Biochemist: How does a binder cover a greasy patch ringed by acidic side chains without stranding those charges away from water? That is the problem on HesB, an Fe-S cluster assembly protein from Bacilli.

The target sequence: MNITNEAIDFMKDALVEEEIKSVRICTEAGCCGPTLGLIVAAPEATDDVKDFNGLTFAVANDAEAMAENVTLDVESTEDGVSLVLRGLQQTC

The starting nanobody, numbered sequentially rather than by an antibody scheme: EVQLVESGGGLVQPGGSLRLSCAASGGKIGTIDIGWFRQAPGKEREFVAAIKPRAGLKAYADSVKGRFTISADNSKNTAYLQMNSLKPEDTAVYYCAKLRGRRPEDWGQGTLVTVSS

The predicted pose of the binder on its target:
């Protein structure tokens, strides 16, 4: 899984007021089957943990395959900047 | 200013499921952070779940992780709390609120969820 510098900074800014300074990516139910979700939570024992200069990012074991070729990036929208998952296959 | 109204509460059996809705008006739901809170009889109001729609970041209380899922649907201007595997200890009045930093603002009337056999 790839994470752009812009996405790292965006997540760090979003977590400024949070006590937990880590993000887990894990599977969650989607309308067309499993998808990826980002939650503010401490890493679990089986997670693949990476540190990005004050941001701890954990990939849940069951999400590794789905996340392998996914890039976490930012995208400008009419309402401002948002996080996006590029390369995630969603068939709905 | 965005206003939020809760709905979807009811009586369910232990192990059942229920989906709460938090409908927004006066603005777009995607421009605010939203939290769900609950208050059981004789207890203080406690945090349940939050979503930061721009970041796609979610947070859950430990007592509900794996059972509850928060989401937002911009096309319906509504946030949802999907509650699965409900337990009697989940019985409470549930409130959604706009979050400013760590602080909930502008509580609604709440929606009652009762989990009883």
């Amino acid at each position: 899984m790839n994470i752009t510098n812009e996405a790292i900074d965006f997540m760090k800014d979003a977590l400024v007021e949070e006590e937990i300074k880590s993000v887990r990516i894990c599977t969650e139910a989607g309308c067309c089957g499993p998808t990826l979700g980002l939650i503010v939570a401490a890493p679990e024992a089986t997670d693949d943990v990476k540190d990005f200069n004050g941001l701890t990012f954990a990939v849940a074991n069951d999400a590794e395959a789905m996340a392998e070729n996914v890039t976490l990036d930012v995208e400008s929208t009419e309402d401002g900047v948002s996080l996006v998952l590029r390369g995630l296959q969603q068939t709905c | 200013e965005v206003q939020l109204v809760e709905s979807g509460g009811g009586l369910v059996q232990p192990g059942g499921s229920l989906r709460l809705s938090c409908a927004a008006s006066g603005g777009k739901i995607g421009t605010i952070d939203i939290g769900w809170f609950r208050q059981a009889p004789g207890k203080e109001r406690e945090f349940v779940a939050a979503i930061k729609p721009r970041a796609g970041l979610k947070a859950y209380a430990d007592s509900v992780k794996g059972r509850f899922t928060i989401s937002a649907d911009n096309s319906k201007n509504t946030a949802y709390l999907q509650m699965n595997s409900l337990k009697p200890e989940d019985t409470a009045v549930y409130y959604c609120a706009k979050l400013r930093g760590r602080r909930p603002e502008d509580w609604g009337q709440g929606t009652l969820v009762t989990v009883s056999s």

Structural biologist: Every structure and binding change here is a computational prediction, not an observation. Initially, CDR2 makes most of the contacts. Its A55 rests on target F10, and L57 sits among target L15, V23, L38 and V40. R54 and K58 form backbone hydrogen bonds with target strands, while binder K28, K52 and K58 pair with target D79, E18 and E28, respectively. Each candidate is compared with the template, the best design so far.

Biochemist: Would A55P/G56Q/L57I disrupt binding?

Structural biologist: Yes, severely, by the prediction. No reliable binding mode emerges, so new contacts can't be read. Proline restricts the backbone, glutamine adds polar bulk beside target L38, and isoleucine branches differently from leucine. Any of these could unsettle CDR2.

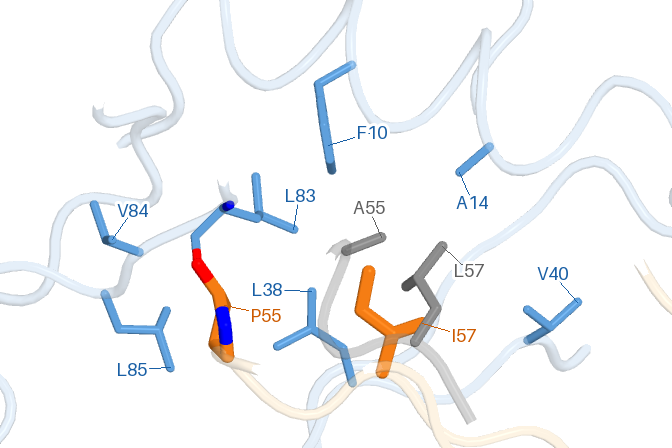
L57I and A55P near target F10, L38 and V40, with old side chains gray, new ones orange and target residues blue. The close-ups each come from a single predicted structure, whose polar contacts are dashed; only those that persist from model to model count as bonds in the text.

Biochemist: How would you describe the impact of G101R, in CDR3?

Structural biologist: Positive, the model says, so this becomes the template. Like the glycine, the arginine only grazes target E17. However, binder R102 gains a salt bridge to target E18, and binder K52 now contacts target A14. The benefit may be indirect, or reflect extra positive charge near the acidic rim.

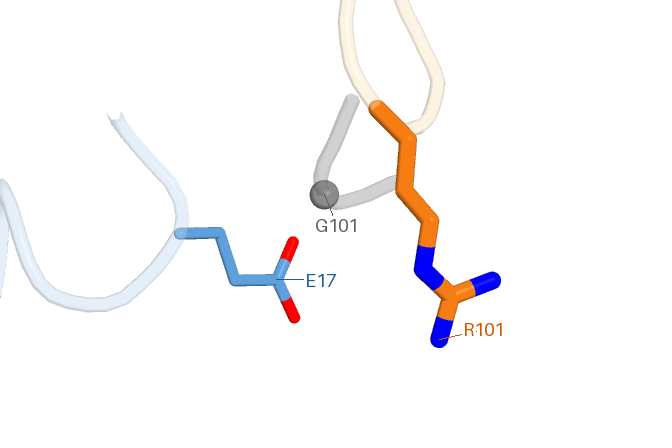
G101R beside target E17.

Biochemist: Would K28T/A55F/R100L tighten or loosen the grip?

Structural biologist: Loosen it, in the prediction. Phenylalanine adds target A14 to the F10 contact, but threonine gives up the salt bridge to target D79. Position 100 has no lasting contact either way. Binder R54 also loses its hydrogen bond to D79, and R102 its bridge to target E18. Lost polar contacts may outweigh the added packing.

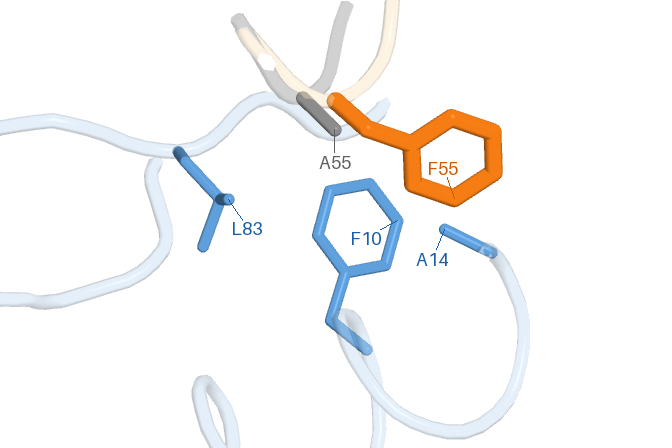
A55F with target F10, A14 and L83.

Biochemist: I'm worried G56N might wreck binding. Should I be?

Structural biologist: Binding is predicted to worsen, yes. Asparagine rests against target L38, which glycine only brushes, but binder K52 loses its contacts with target A14 and E18. A polar amide is probably a poor partner for this greasy surface.

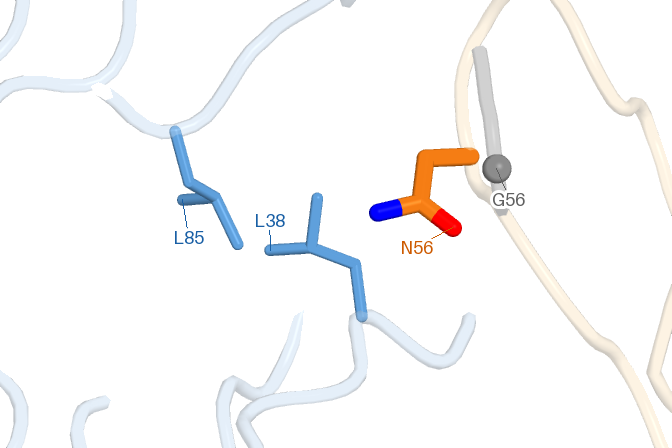
G56N near target L38 and L85.

Biochemist: Is this binder improved by L57Y?

Structural biologist: It appears not; predicted binding is far worse, with no trustworthy pose. The leucine nestles among target L15, V23, L38 and V40, where a long, rigid ring bearing a hydroxyl may not fit.

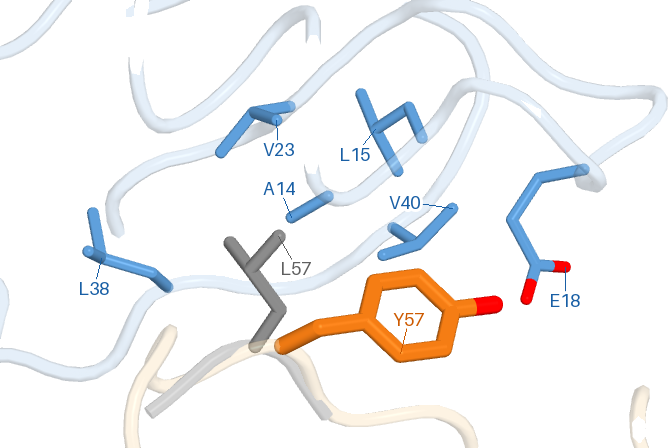
L57Y laid onto the earlier design's pose, among target L15, V23, L38 and V40.

Biochemist: Would K28N/R54I/K58L disrupt binding?

Structural biologist: Yes, heavily, and the model can no longer place the binder with confidence. Three positive charges go at once, including the salt-bridge partners of target D79 and E28. Two mutations also fall where the binder's backbone bonds to the target's strands. I can't divide the blame.

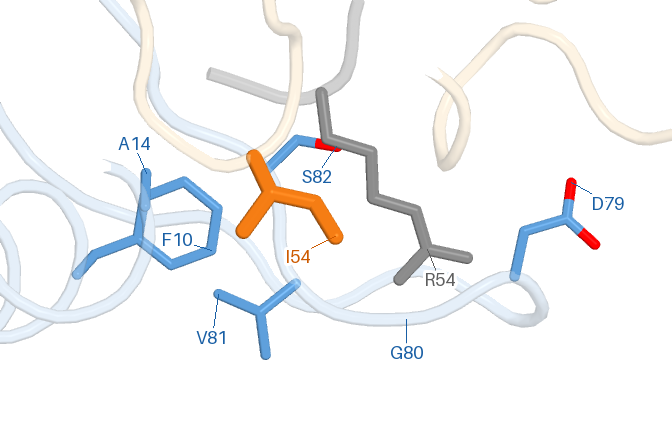
R54I laid onto the earlier design's pose, near target F10, D79 and V81.

Biochemist: What is the impact of G30L, in CDR1?

Structural biologist: Positive, as computed, and it joins the template. Glycine makes no persistent contact, whereas leucine leans on target D79. Binder R54 also gains packing on target F10 and V81, plus a hydrogen bond to the V81 backbone. The leucine may help settle this edge of the interface.

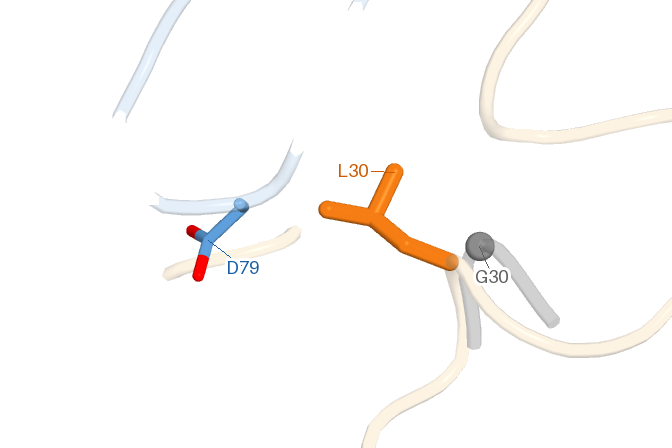
G30L beside target D79.

Biochemist: Would G56L tighten or loosen the grip?

Structural biologist: It's predicted to tighten it, so the template now carries G30L/G56L/G101R. Where glycine skims target L38, leucine reaches target L83 and V84. Burying that nonpolar surface apparently outweighs three losses: binder L30 and R54 stop packing on target D79 and F10, respectively, and K52 drops its bridge to target E18.

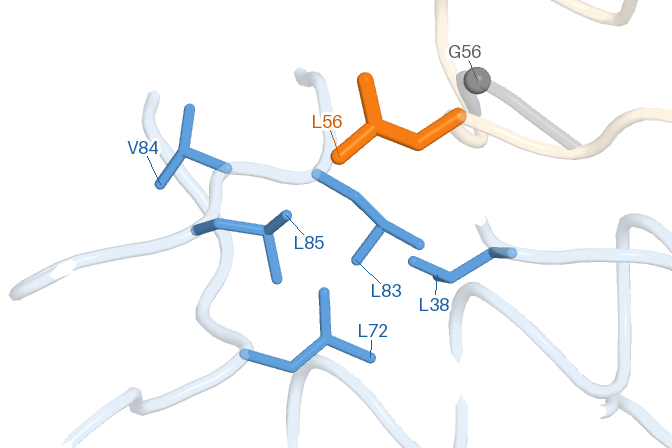
G56L among target L38, L83 and V84.

Biochemist: Should I worry about A55L?

Structural biologist: No, it seems to leave predicted binding alone, and the template stays. Alanine touches its surroundings only lightly, while leucine packs against target F10, A14, L15 and L83. Binder K52 also meets L15 and regains its bridge to target E18. The contacts don't explain why this brings no gain.

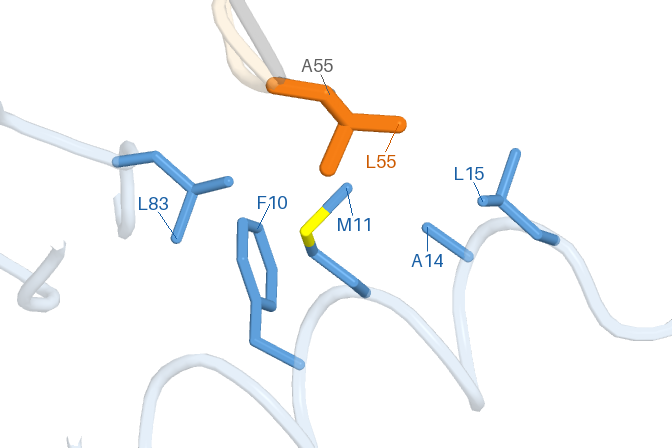
A55L with target F10, A14, L15 and L83.

Biochemist: Is the binder improved by A55M?

Structural biologist: It appears not; modelled binding worsens. Methionine fills out alanine's faint contacts with target F10, M11, A14 and L83. But binder R54 loses its hydrogen bond to target D79, and L57 its contact with target L15. The longer chain may nudge its neighbors out of place.

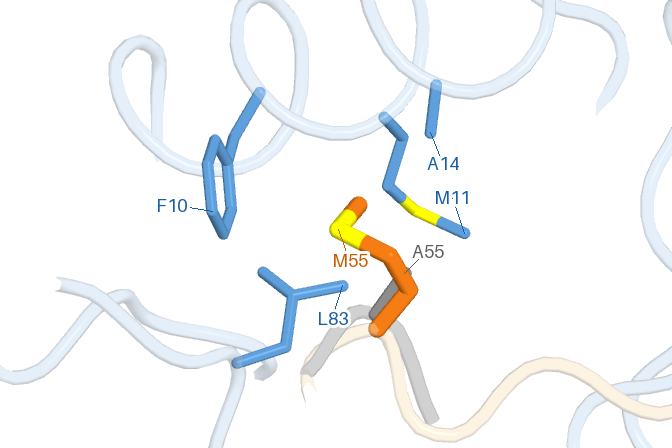
A55M with target F10, M11, A14 and L83.

Biochemist: Would K58W disrupt binding?

Structural biologist: Yes, the predicted loss is large, and no dependable pose remains. The lysine pairs with target E28, lies against I39, and bonds through its backbone to L38 and V40. Tryptophan can't keep the salt bridge, and its bulk may disturb the backbone pairing.

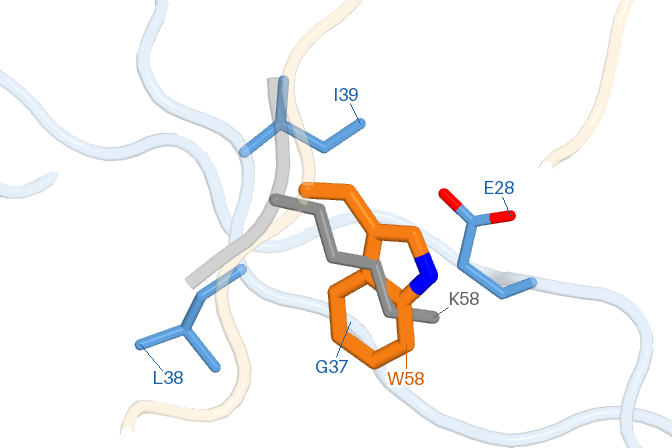
K58W near target E28, L38 and I39.

Biochemist: How would you describe the impact of L57P?

Structural biologist: Strongly negative in the model, which finds no convincing complex. In this template, leucine contacts target M11, L15, V23, L38 and V40. Proline likely falls short of filling that pocket, and may distort the backbone next to binder K58.

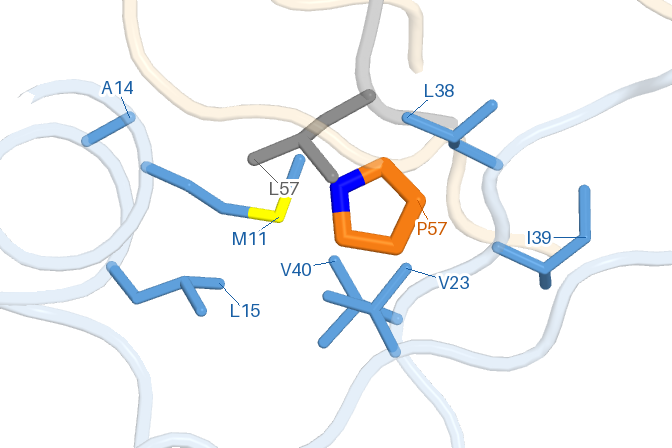
L57P laid onto the earlier design's pose, near target L15, V23, L38 and V40.

Biochemist: Would L30Y/R54N/R101K tighten or loosen the grip?

Structural biologist: Loosen it greatly, by the calculation. Tyrosine gains packing and a hydrogen bond with target D79, but binder K28 loses its hold there. Asparagine touches target S82 and keeps the backbone pairing with L83, yet lacks arginine's hydrogen bonds to the D79 and V81 backbones. Lysine contacts target E17 without the salt bridge that R101 makes in this template. I suspect the rearrangement around D79, though the mutations are confounded.

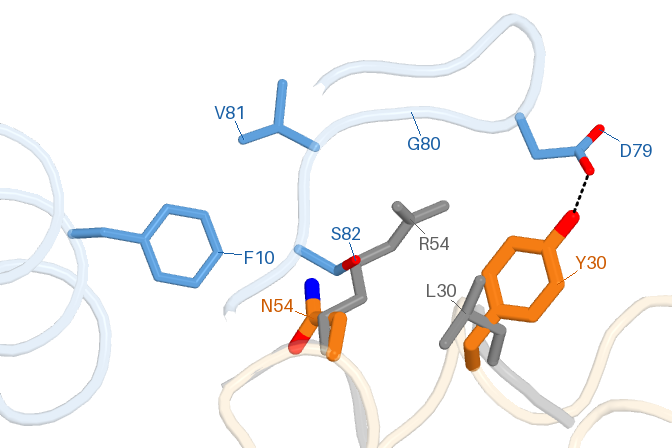
R54N and L30Y near target D79, V81 and S82.

Biochemist: I'm worried about L56F. Should I be?

Structural biologist: Yes, binding is predicted to worsen sharply. The ring contacts target L38 and L85 instead of leucine's partners, L83 and V84. Both side chains are hydrophobic, so shape probably matters here too.

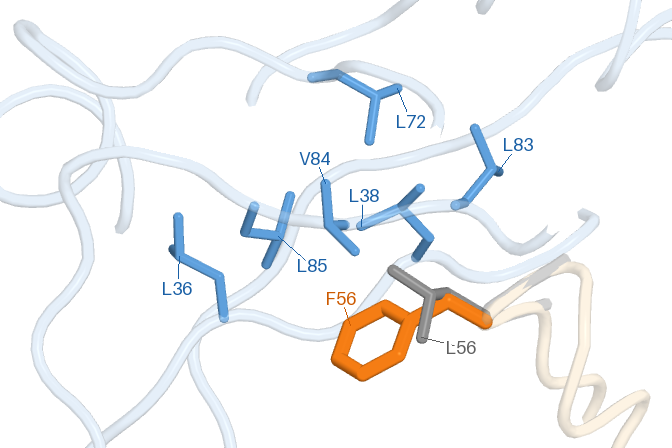
L56F among target L38, L83, V84 and L85.

Biochemist: Is the binder improved by R101K alone?

Structural biologist: It appears not; predicted binding is about the same, so arginine stays. Lysine keeps the charge and the packing on target E17, but not the salt bridge. That bridge looks dispensable, which points toward L30Y or R54N in the earlier triple mutant.

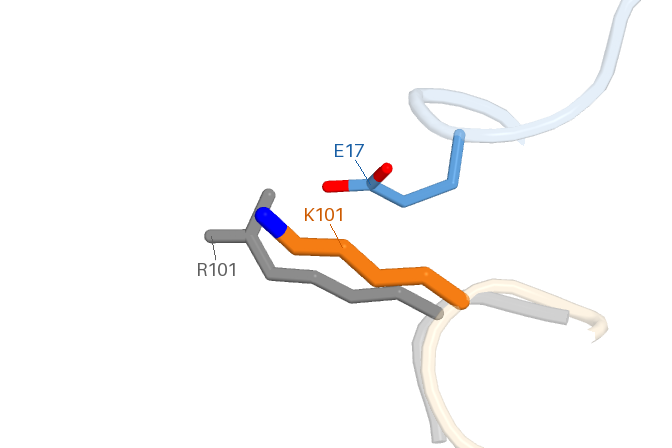
R101K beside target E17.

Biochemist: Would L56D disrupt binding?

Structural biologist: Yes, drastically, in the model. Aspartate abandons target L83 and V84 and scarcely reaches L38. Binder K52 recovers its bridge to target E18, but K28, K58 and Y60 lose contacts with target D79, I39 and E28, respectively. Shielding a carboxylate from water among nonpolar residues is probably costly.

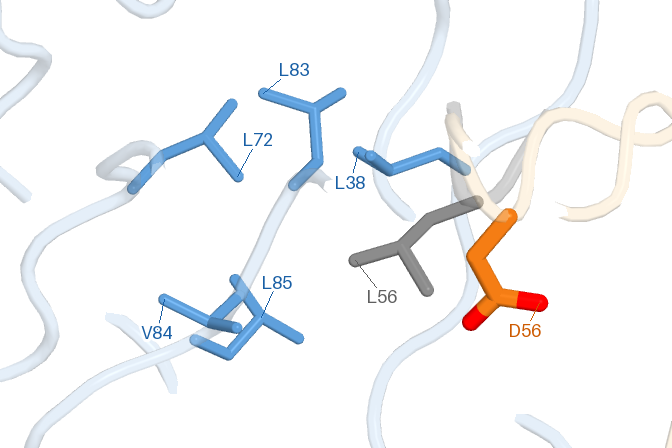
L56D among target L38, L83 and V84.

Biochemist: What is the impact of A55V/L56G/R100D?

Structural biologist: Very negative, according to the prediction. Valine packs on target F10, A14 and L83 more fully than alanine, but glycine surrenders leucine's contacts with L83 and V84. Position 100 remains off the interface, although binder R101 loses its bridge to target E17. Undoing the favorable G56L plausibly explains part of the drop, and the charge reversal may contribute.

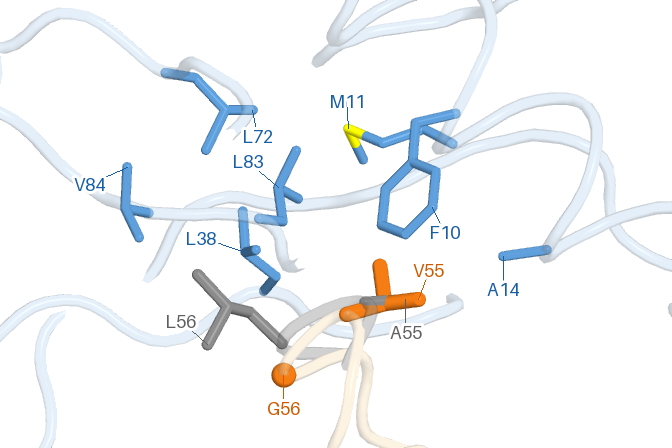
A55V and L56G near target F10, A14, L83 and V84.

Biochemist: Would T31N/A55L/R102E tighten or loosen the grip?

Structural biologist: Tighten it, the model says, and all three are kept. Leucine turns alanine's light touches into packing across target F10, M11, A14, L15 and L83. Binder K52 gains contact with target L15 and a bridge to E18, and R54 a hydrogen bond to target S82, while R101 stops packing on target E17. Position 31 makes no stable contact before or after. Oddly, glutamate replaces R102's bridge to E18 with a like charge nearby, which should repel. Since A55L alone is neutral, the contacts don't establish what brings the gain.

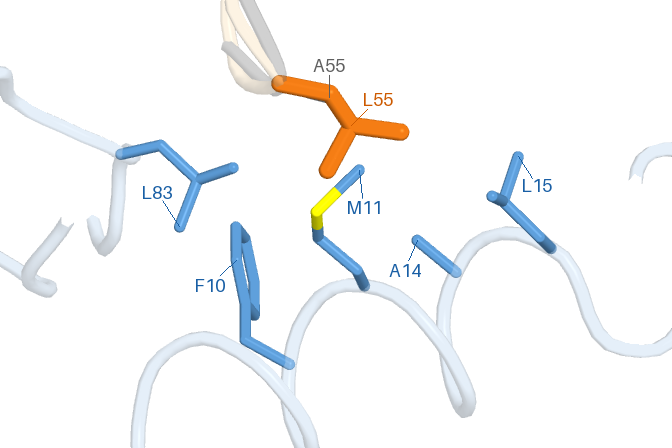
A55L with target F10, M11, A14, L15 and L83.

Biochemist: Which design comes out best overall?

Structural biologist: That last candidate, carrying G30L/T31N/A55L/G56L/G101R/R102E. Its predicted binding is far better than the starting design's, and its interface is modelled with confidence.

Its sequence: EVQLVESGGGLVQPGGSLRLSCAASGGKILNIDIGWFRQAPGKEREFVAAIKPRLLLKAYADSVKGRFTISADNSKNTAYLQMNSLKPEDTAVYYCAKLRRERPEDWGQGTLVTVSS

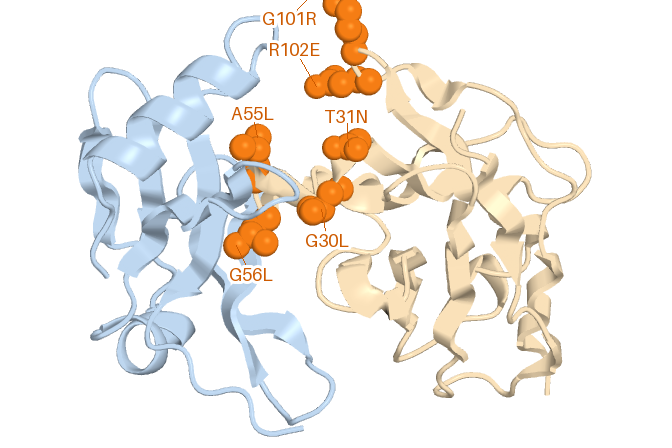
The final complex, with the target pale blue, the binder pale orange and side chains that differ from the start as orange spheres.

Biochemist: So what does this target want from a binder?

Structural biologist: The predictions favor a CDR2 with a nonpolar center and positively charged flanks. Binder position 57 suits leucine, filling the pocket of target L15, V23, L38 and V40. Position 56 also prefers leucine, reaching target L83 and V84. Position 55 accepts alanine or leucine against target F10 and its neighbors.

On the flanks, they favor keeping binder K58, with its bridge to target E28 and backbone bonds to L38 and V40. R54 looks worth keeping for its hydrogen bonds along the target's D79 to L83 stretch, as does K28 opposite D79, though neither is mutated alone. Leucine helps at binder position 30, and either arginine or lysine serves at 101.

They disfavor asparagine, aspartate or phenylalanine at binder position 56, tyrosine or proline at 57, tryptophan at 58 and methionine at 55. Extra contacts alone don't ensure better predicted binding; a side chain apparently has to fit without displacing its neighbors.